A binder for this site on the large ribosomal subunit protein bL9 had to satisfy several kinds of chemistry at once. The target offered a strand with threonine side chains and accessible backbone groups, leucines on a neighbouring helix, and glutamates around them. The problem was to cover the nonpolar surface without leaving buried polar groups unpaired.

Target sequence: MSGSWQLQAGCNERLQMTMMMLFLRDVPDKARAGEVRRVSRGYARNYLLPKGLAEIATDETLKRLDKVKAAGDAERARETQVVEELAEALDNLTVTIEGRVTPTGRYYGAISGIRIADALGELLEREIDRRITNAVEPIREPGEYEVVLNLSSEIRATVNVIAAIEE

The starting design was a helical minibinder of 71 residues: DEELARLERLLRFYIELTAKLYEEYLEAVESGSGEERKIRRNLYKHAVVAILIYKRIQRIRRERAEREAAQ

Backbone model:
Amino acid sequence: MSGSWQLQAGCNERLQMTMMMLFLRDVPDKARAGEVRRVSRGYARNYLLPKGLAEIATDETLKRLDKVKAAGDAERARETQVVEELAEALDNLTVTIEGRVTPTGRYYGAISGIRIADALGELLEREIDRRITNAVEPIREPGEYEVVLNLSSEIRATVNVIAAIEE
Amino acid sequence: DEELARLERLLRFYIELTAKLYEEYLEAVESGSGEERKIRRNLYKHAVVAILIYKRIQRIRRERAEREAAQ
Repeated sequence: MSGSWQLQAGCNERLQMTMMMLFLRDVPDKARAGEVRRVSRGYARNYLLPKGLAEIATDETLKRLDKVKAAGDAERARETQVVEELAEALDNLTVTIEGRVTPTGRYYGAISGIRIADALGELLEREIDRRITNAVEPIREPGEYEVVLNLSSEIRATVNVIAAIEE
Repeated sequence: DEELARLERLLRFYIELTAKLYEEYLEAVESGSGEERKIRRNLYKHAVVAILIYKRIQRIRRERAEREAAQ
């Protein structure tokens, strides 16, 4: 209990020597444009403010930035839910893709991840971001393949691709 | 005709796949393997695909019939 008085006194001294700054431009190893950081008063006064790299974060500025951040967080949450629903629709889905083969049994043109994404979009009647197949290795021979799709950094789905011979 | 023929082959494939999945579902129920719910979900997923293909085929046939009637 008594230690909190000493910590509070130390916090007051540090707060008087620092100030909240909204960065207007990227500053290497300190902040990116649009970020709010607590910095030393000397750094703000002698570097950031004179060079126009940041401005003092007022209560009005901070409230507006907080509102913008909340809207951005809500948008990312909606995007995550949409991606999760797509992952559920894609997971364990079977798609068949045909290609012509050489006399040795290899495809003349490998079945690309883009072709797989397009086939999935046709089946589900949905737009599929082709970038979910960026890590997919092209299929060069007929067969059955488990193909992993990266829908986001955290969300994956596995589809079953039947690579068949075009008759 | 090439598009309609392609969709009809695709529909047959998914009908056959759902029939196979249905048999696998029945086997899982009889054996008590505990896999029946997973197989049923997979069956539903592919049945929906088959229905979407069927509806697309019917749209194409309807549109062609309307064009022929307008001549």

Every structure and every effect on binding described here was computed by a predictive model rather than measured. Each round mutated the template, meaning the best design up to that point.

## Round 1: F13R+E16R

F13R+E16R was predicted to be damaging. In the binder's first helix, Phe13 had rested against the target's strand residues Thr94, Thr96 and Ile162, while Glu16 had no stable partner. The model could not place the mutant reliably. Swapping an aromatic ring for a charged side chain was the likelier cause, although the mutations were not tested separately. The starting design remained the template.

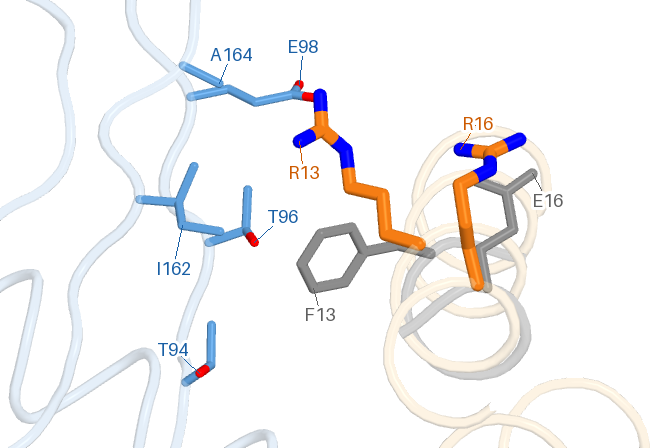
F13R+E16R near target Thr94, Thr96, Glu98 and Ile162, with old side chains in gray, new ones in orange and target residues in blue. Throughout, dashed lines are the polar contacts of just the one model drawn; the description keeps to bonds found in a majority of the models.

## Round 2: N42I

N42I left predicted affinity about the same. Asn42, in the binder's second helix, had only grazed the target's loop residue Asn92, whereas isoleucine packed against it. The closer fit brought no clear gain, and the template was unchanged.

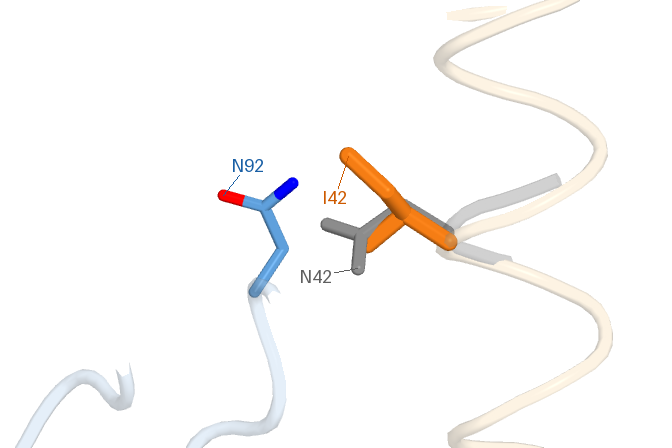
N42I beside target Asn92.

## Round 3: L17T+K45Y

The L17T+K45Y mutant was predicted to bind more weakly and was dropped. Binder Leu17, in the first helix, had covered target Thr94. Lys45, in the second, had hydrogen-bonded to the backbone of target Glu88 and Asp91 while lying against Ala89 and Leu93. No dependable complex emerged for the mutant. Threonine offers less nonpolar surface than leucine, and tyrosine cannot mimic lysine's flexible, amine-tipped chain, so either mutation could have been responsible.

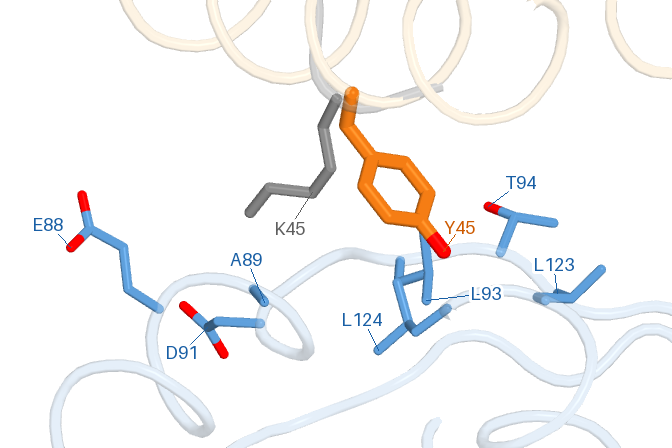
K45Y laid onto the earlier design's pose, with target residues including Glu88, Ala89, Asp91 and Leu93.

## Round 4: F13D+L52V

F13D+L52V underperformed the template in silico and was set aside. It put a short acid where binder Phe13 had met target Thr94, Thr96 and Ile162, and shortened the second-helix leucine that had reached target Leu124. The mutant's position on the target was uncertain. Lost hydrophobic packing at either site was a plausible explanation.

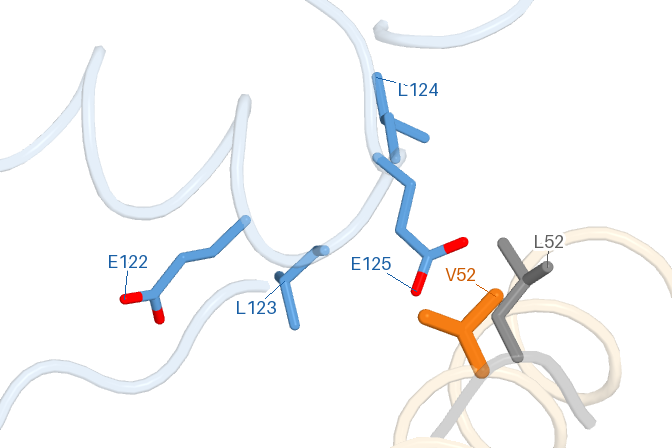
L52V near target Glu122, Leu123, Leu124 and Glu125.

## Round 5: T18L

With T18L, predicted affinity was much higher, and the mutant became the template. Neither threonine nor leucine at this first-helix position made steady contact with the target, so the contacts did not explain the gain. Leucine favors helices more than the β-branched threonine does and may have stabilized the binder's own fold.

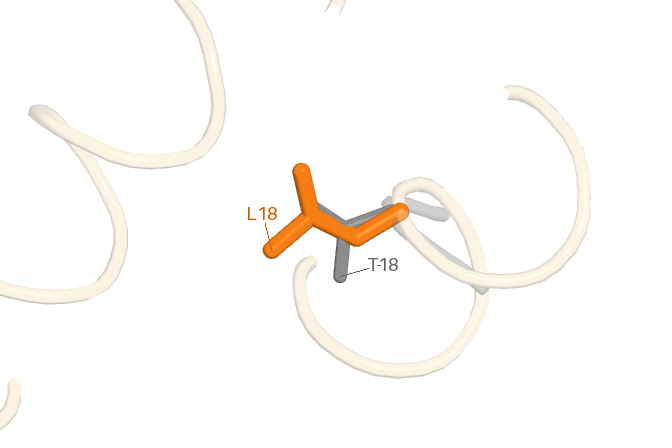
T18L, with no target residue close enough to be drawn.

## Round 6: R6Q+Y14M

R6Q+Y14M made the design far less likely to bind, by the model, and was rejected. In the binder's first helix, Arg6 had formed a salt bridge with target Glu122, and Tyr14 had hydrogen-bonded to the backbone of target Thr94 while leaning on Leu123. The model found no convincing arrangement for the mutant. Glutamine lacks the charge and methionine lacks the ring and hydroxyl, but their shares of the loss could not be separated.

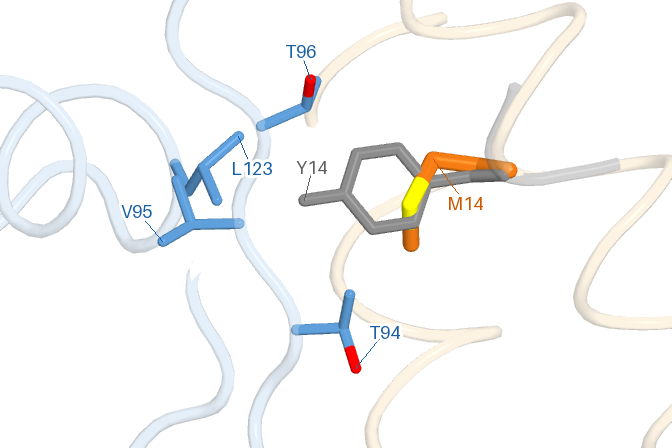
Y14M laid onto the earlier design's pose, near target Thr94, Val95, Thr96 and Leu123.

## Round 7: N42I

N42I, now made on the template carrying Leu18, was predicted to be advantageous and was kept. As before, isoleucine turned a glancing contact with target Asn92 into packing. This time binder Leu52 also settled against target Glu125. The contrast with round 2 suggested that the value of this contact depended on the rest of the binder.

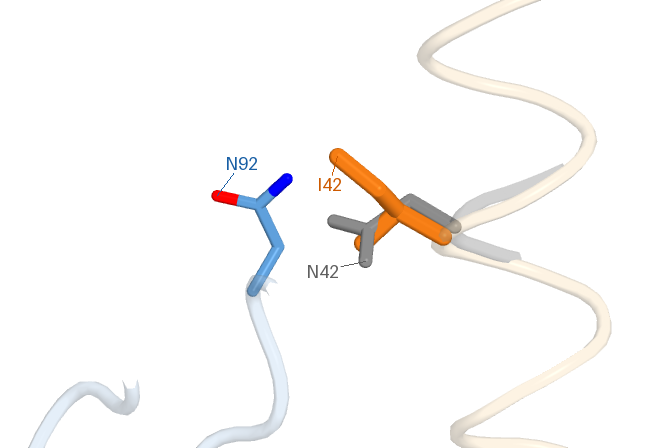
N42I next to target Asn92.

## Round 8: L52S

L52S lowered predicted affinity and was not retained. Binder Leu52 had lain against target Leu124 and Glu125. Serine instead hydrogen-bonded to Glu125, and nearby binder Val49 lost its contact with target Leu123. A hydrogen bond that competes with water apparently did not repay the lost nonpolar packing.

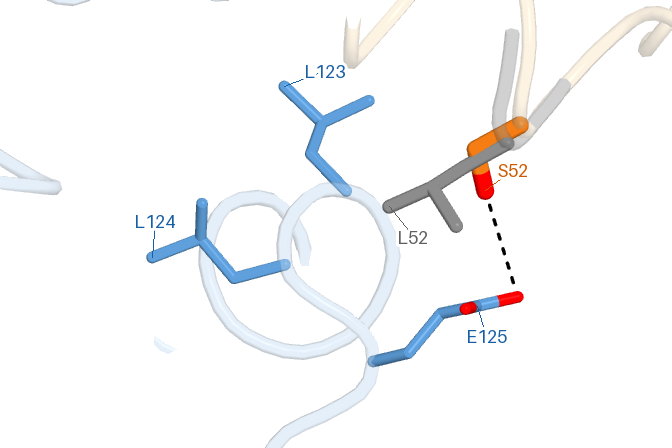
L52S beside target Leu123, Leu124 and Glu125.

## Round 9: K38S

K38S was predicted to be tolerated, with no clear gain. Lys38, in the binder's second helix, had merely brushed target Asn92, and serine made no lasting contact. That marginal interaction seemed to matter little, and the template kept its lysine.

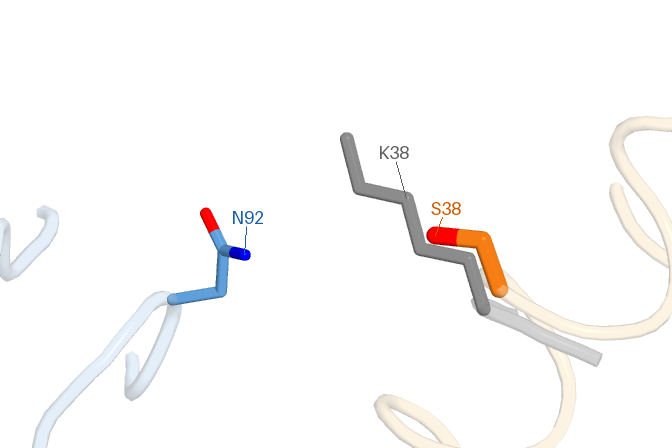
K38S near target Asn92.

## Round 10: F13N

The F13N mutant was predicted to bind far more weakly and was discarded. Where phenylalanine had spanned target Thr94, Thr96 and Ile162, asparagine scarcely reached Thr96. Binder Leu52 also lost its contact with target Glu125.

New interactions appeared elsewhere: binder Arg9 and Arg59 formed salt bridges with target Glu98 and Glu125, respectively, and binder Ile53 met target Leu123. They did not compensate. This single mutation supported what rounds 1 and 4 had only suggested, that the strand surface favored a large nonpolar partner.

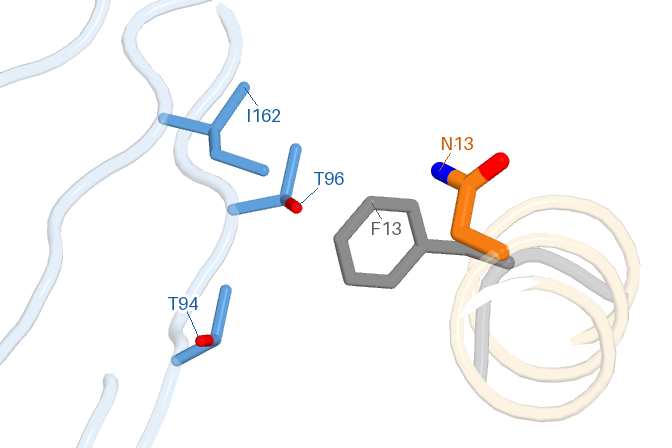
F13N facing target Thr94, Thr96 and Ile162.

## Round 11: R56Q

R56Q was predicted to be damaging, so the template kept its arginine. Binder Arg56 had formed salt bridges with target Glu122 and Glu125 and a hydrogen bond to the Glu122 backbone. Glutamine held none of these, and binder Leu52 came away from target Leu124. This acidic edge of the site appeared to reward a long, positively charged side chain.

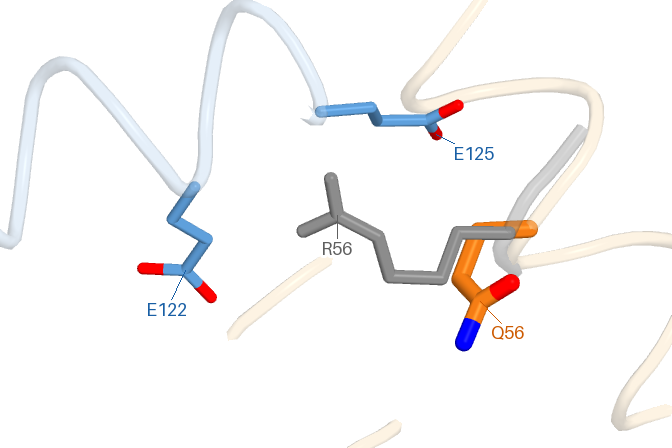
R56Q near target Glu122 and Glu125.

## Round 12: Y14W

Y14W greatly underperformed in silico and was rejected. Binder Tyr14 had combined a hydrogen bond to the target's Thr94 backbone with packing against Leu123, whereas the tryptophan mutant could not be positioned with confidence. Aromatic character alone was evidently insufficient. The larger indole probably fitted poorly or could not stand in for the hydroxyl, which the methionine of round 6 had also lacked.

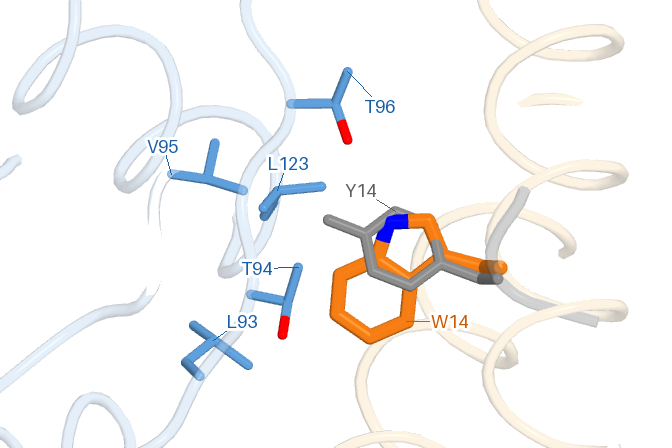
Y14W among target Leu93, Thr94, Val95, Thr96 and Leu123.

## Round 13: Y44L+I53L

The Y44L+I53L mutant was predicted to bind more tightly and became the template. In the binder's second helix, Tyr44 had made no steady target contact and Ile53 had only skimmed target Leu123. Neither new leucine engaged the target consistently, leaving the gain unexplained by contacts. Better packing within the binder was possible, but neither mutation could be credited alone.

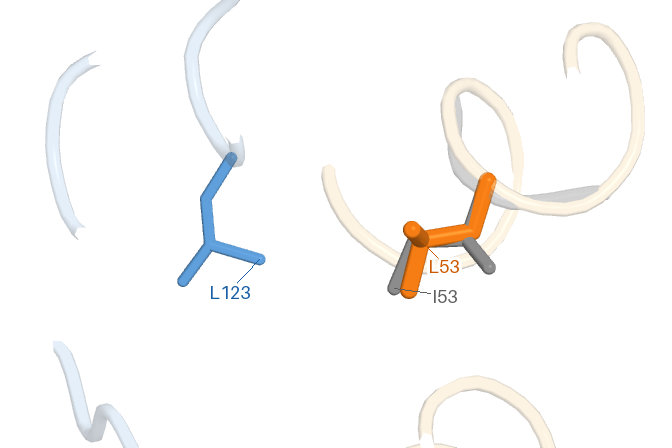
I53L near target Leu123.

## Round 14: A5R

A5R made little difference to predicted affinity and was not adopted. Neither residue at this first-helix position had a stable partner on the target, so the added charge went unused at the interface.

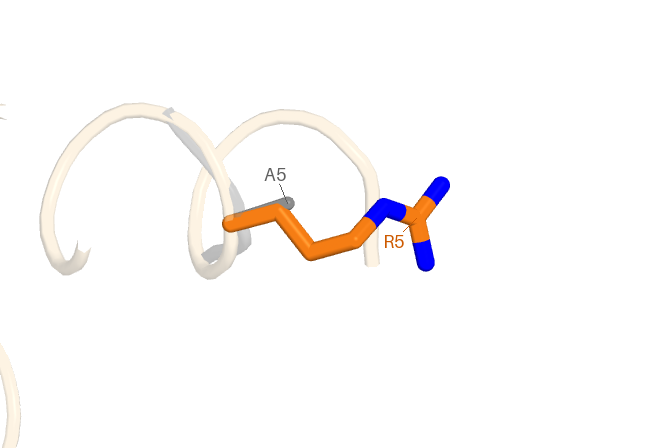
A5R, with no target residue near enough to show.

## Round 15: E2A

E2A performed about as well as the template in silico. At the start of the binder's first helix, neither glutamate nor alanine held a contact with the target, consistent with the neutral result. The template stayed as it was.

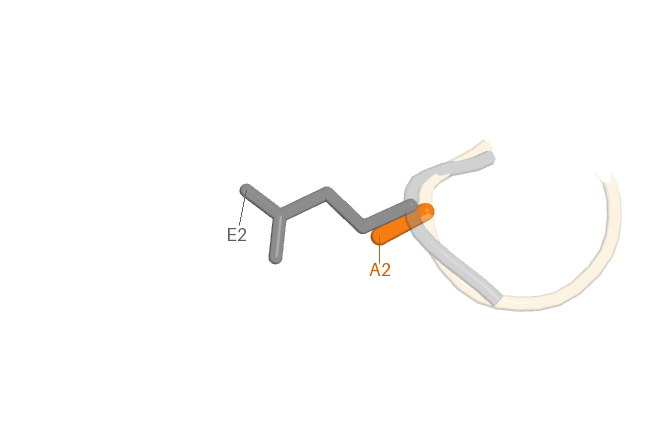
E2A, with no target residue within drawing range.

## Round 16: F13G+A19E

F13G+A19E was predicted to be severely damaging and was dropped. Glycine abolished the packing of binder position 13 against target Thr94, Thr96 and Ile162. Binder His46 also stopped packing against target Thr94, as did binder Leu52 against target Glu125, although binder Arg9 gained a salt bridge with target Glu98. Position 19, also in the first helix, had no steady target contact before or after. Loss of the ring fitted round 10, but helix destabilization by glycine or an effect of Glu19 could have contributed.

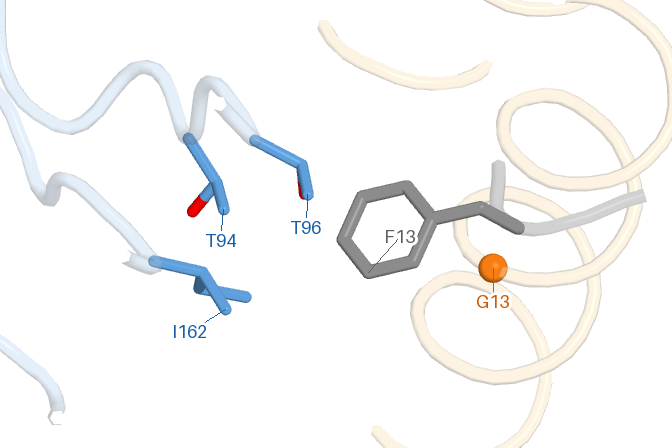
F13G opposite target Thr94, Thr96 and Ile162.

## Round 17: L26V

L26V left the design about as likely to bind, by the model, and was not carried forward. Neither side chain at this first-helix position engaged the target steadily, which probably explained the tolerance.

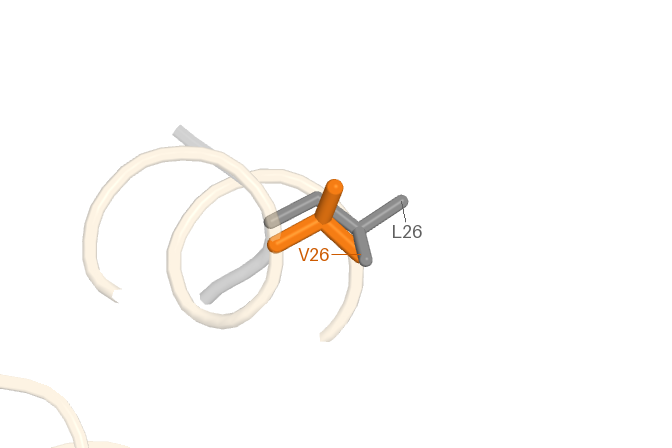
L26V, with no target residue close enough to appear.

## The resulting design and what the target favored

The best design was the template from round 13, carrying T18L+N42I+Y44L+I53L: DEELARLERLLRFYIELLAKLYEEYLEAVESGSGEERKIRRILLKHAVVAILLYKRIQRIRRERAEREAAQ

Its interface was modelled with confidence, and its predicted affinity was far higher than that of the starting design.

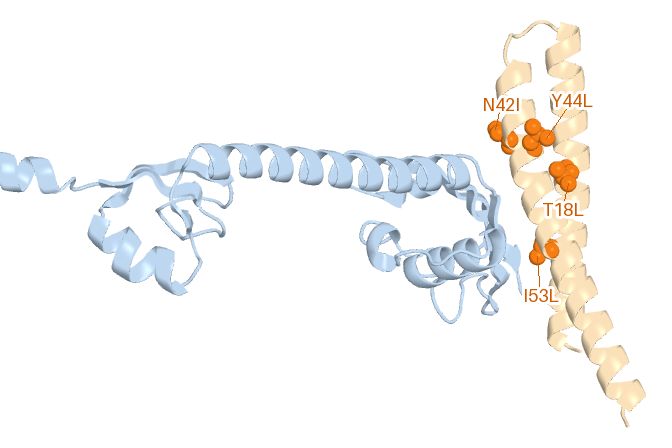
The final complex, with the target in pale blue, the binder in pale orange and side chains that differ from the start as orange spheres.

The predictions favored a large nonpolar ring at binder position 13, over target Thr94, Thr96 and Ile162, and tyrosine at position 14, linking the target's Thr94 backbone to Leu123. They also favored leucine at binder position 52 against target Leu124 and Glu125, arginine at 56 beside target Glu122 and, once Leu18 was present, isoleucine at 42 against target Asn92. Leucine at 18, and the pair at 44 and 53, helped in silico without steady target contacts.

Other binder residues completed the modelled interface but were never mutated alone. Lys45 and His46 combined packing with hydrogen bonds to the target backbone, Leu17 and Val49 covered target Thr94 and Leu123, respectively, and Arg6 paired with target Glu122. Binder Glu3 lay near that same glutamate, a possible repulsion that went untested.

The predictions argued against small, polar or charged residues at binder position 13, replacing Tyr14 even with the aromatic tryptophan, shortening Leu52, and neutralizing Arg56. Overall, they favored keeping the nonpolar packing and backbone hydrogen bonds intact, with positive charge at the acidic rim as a complement to that packing.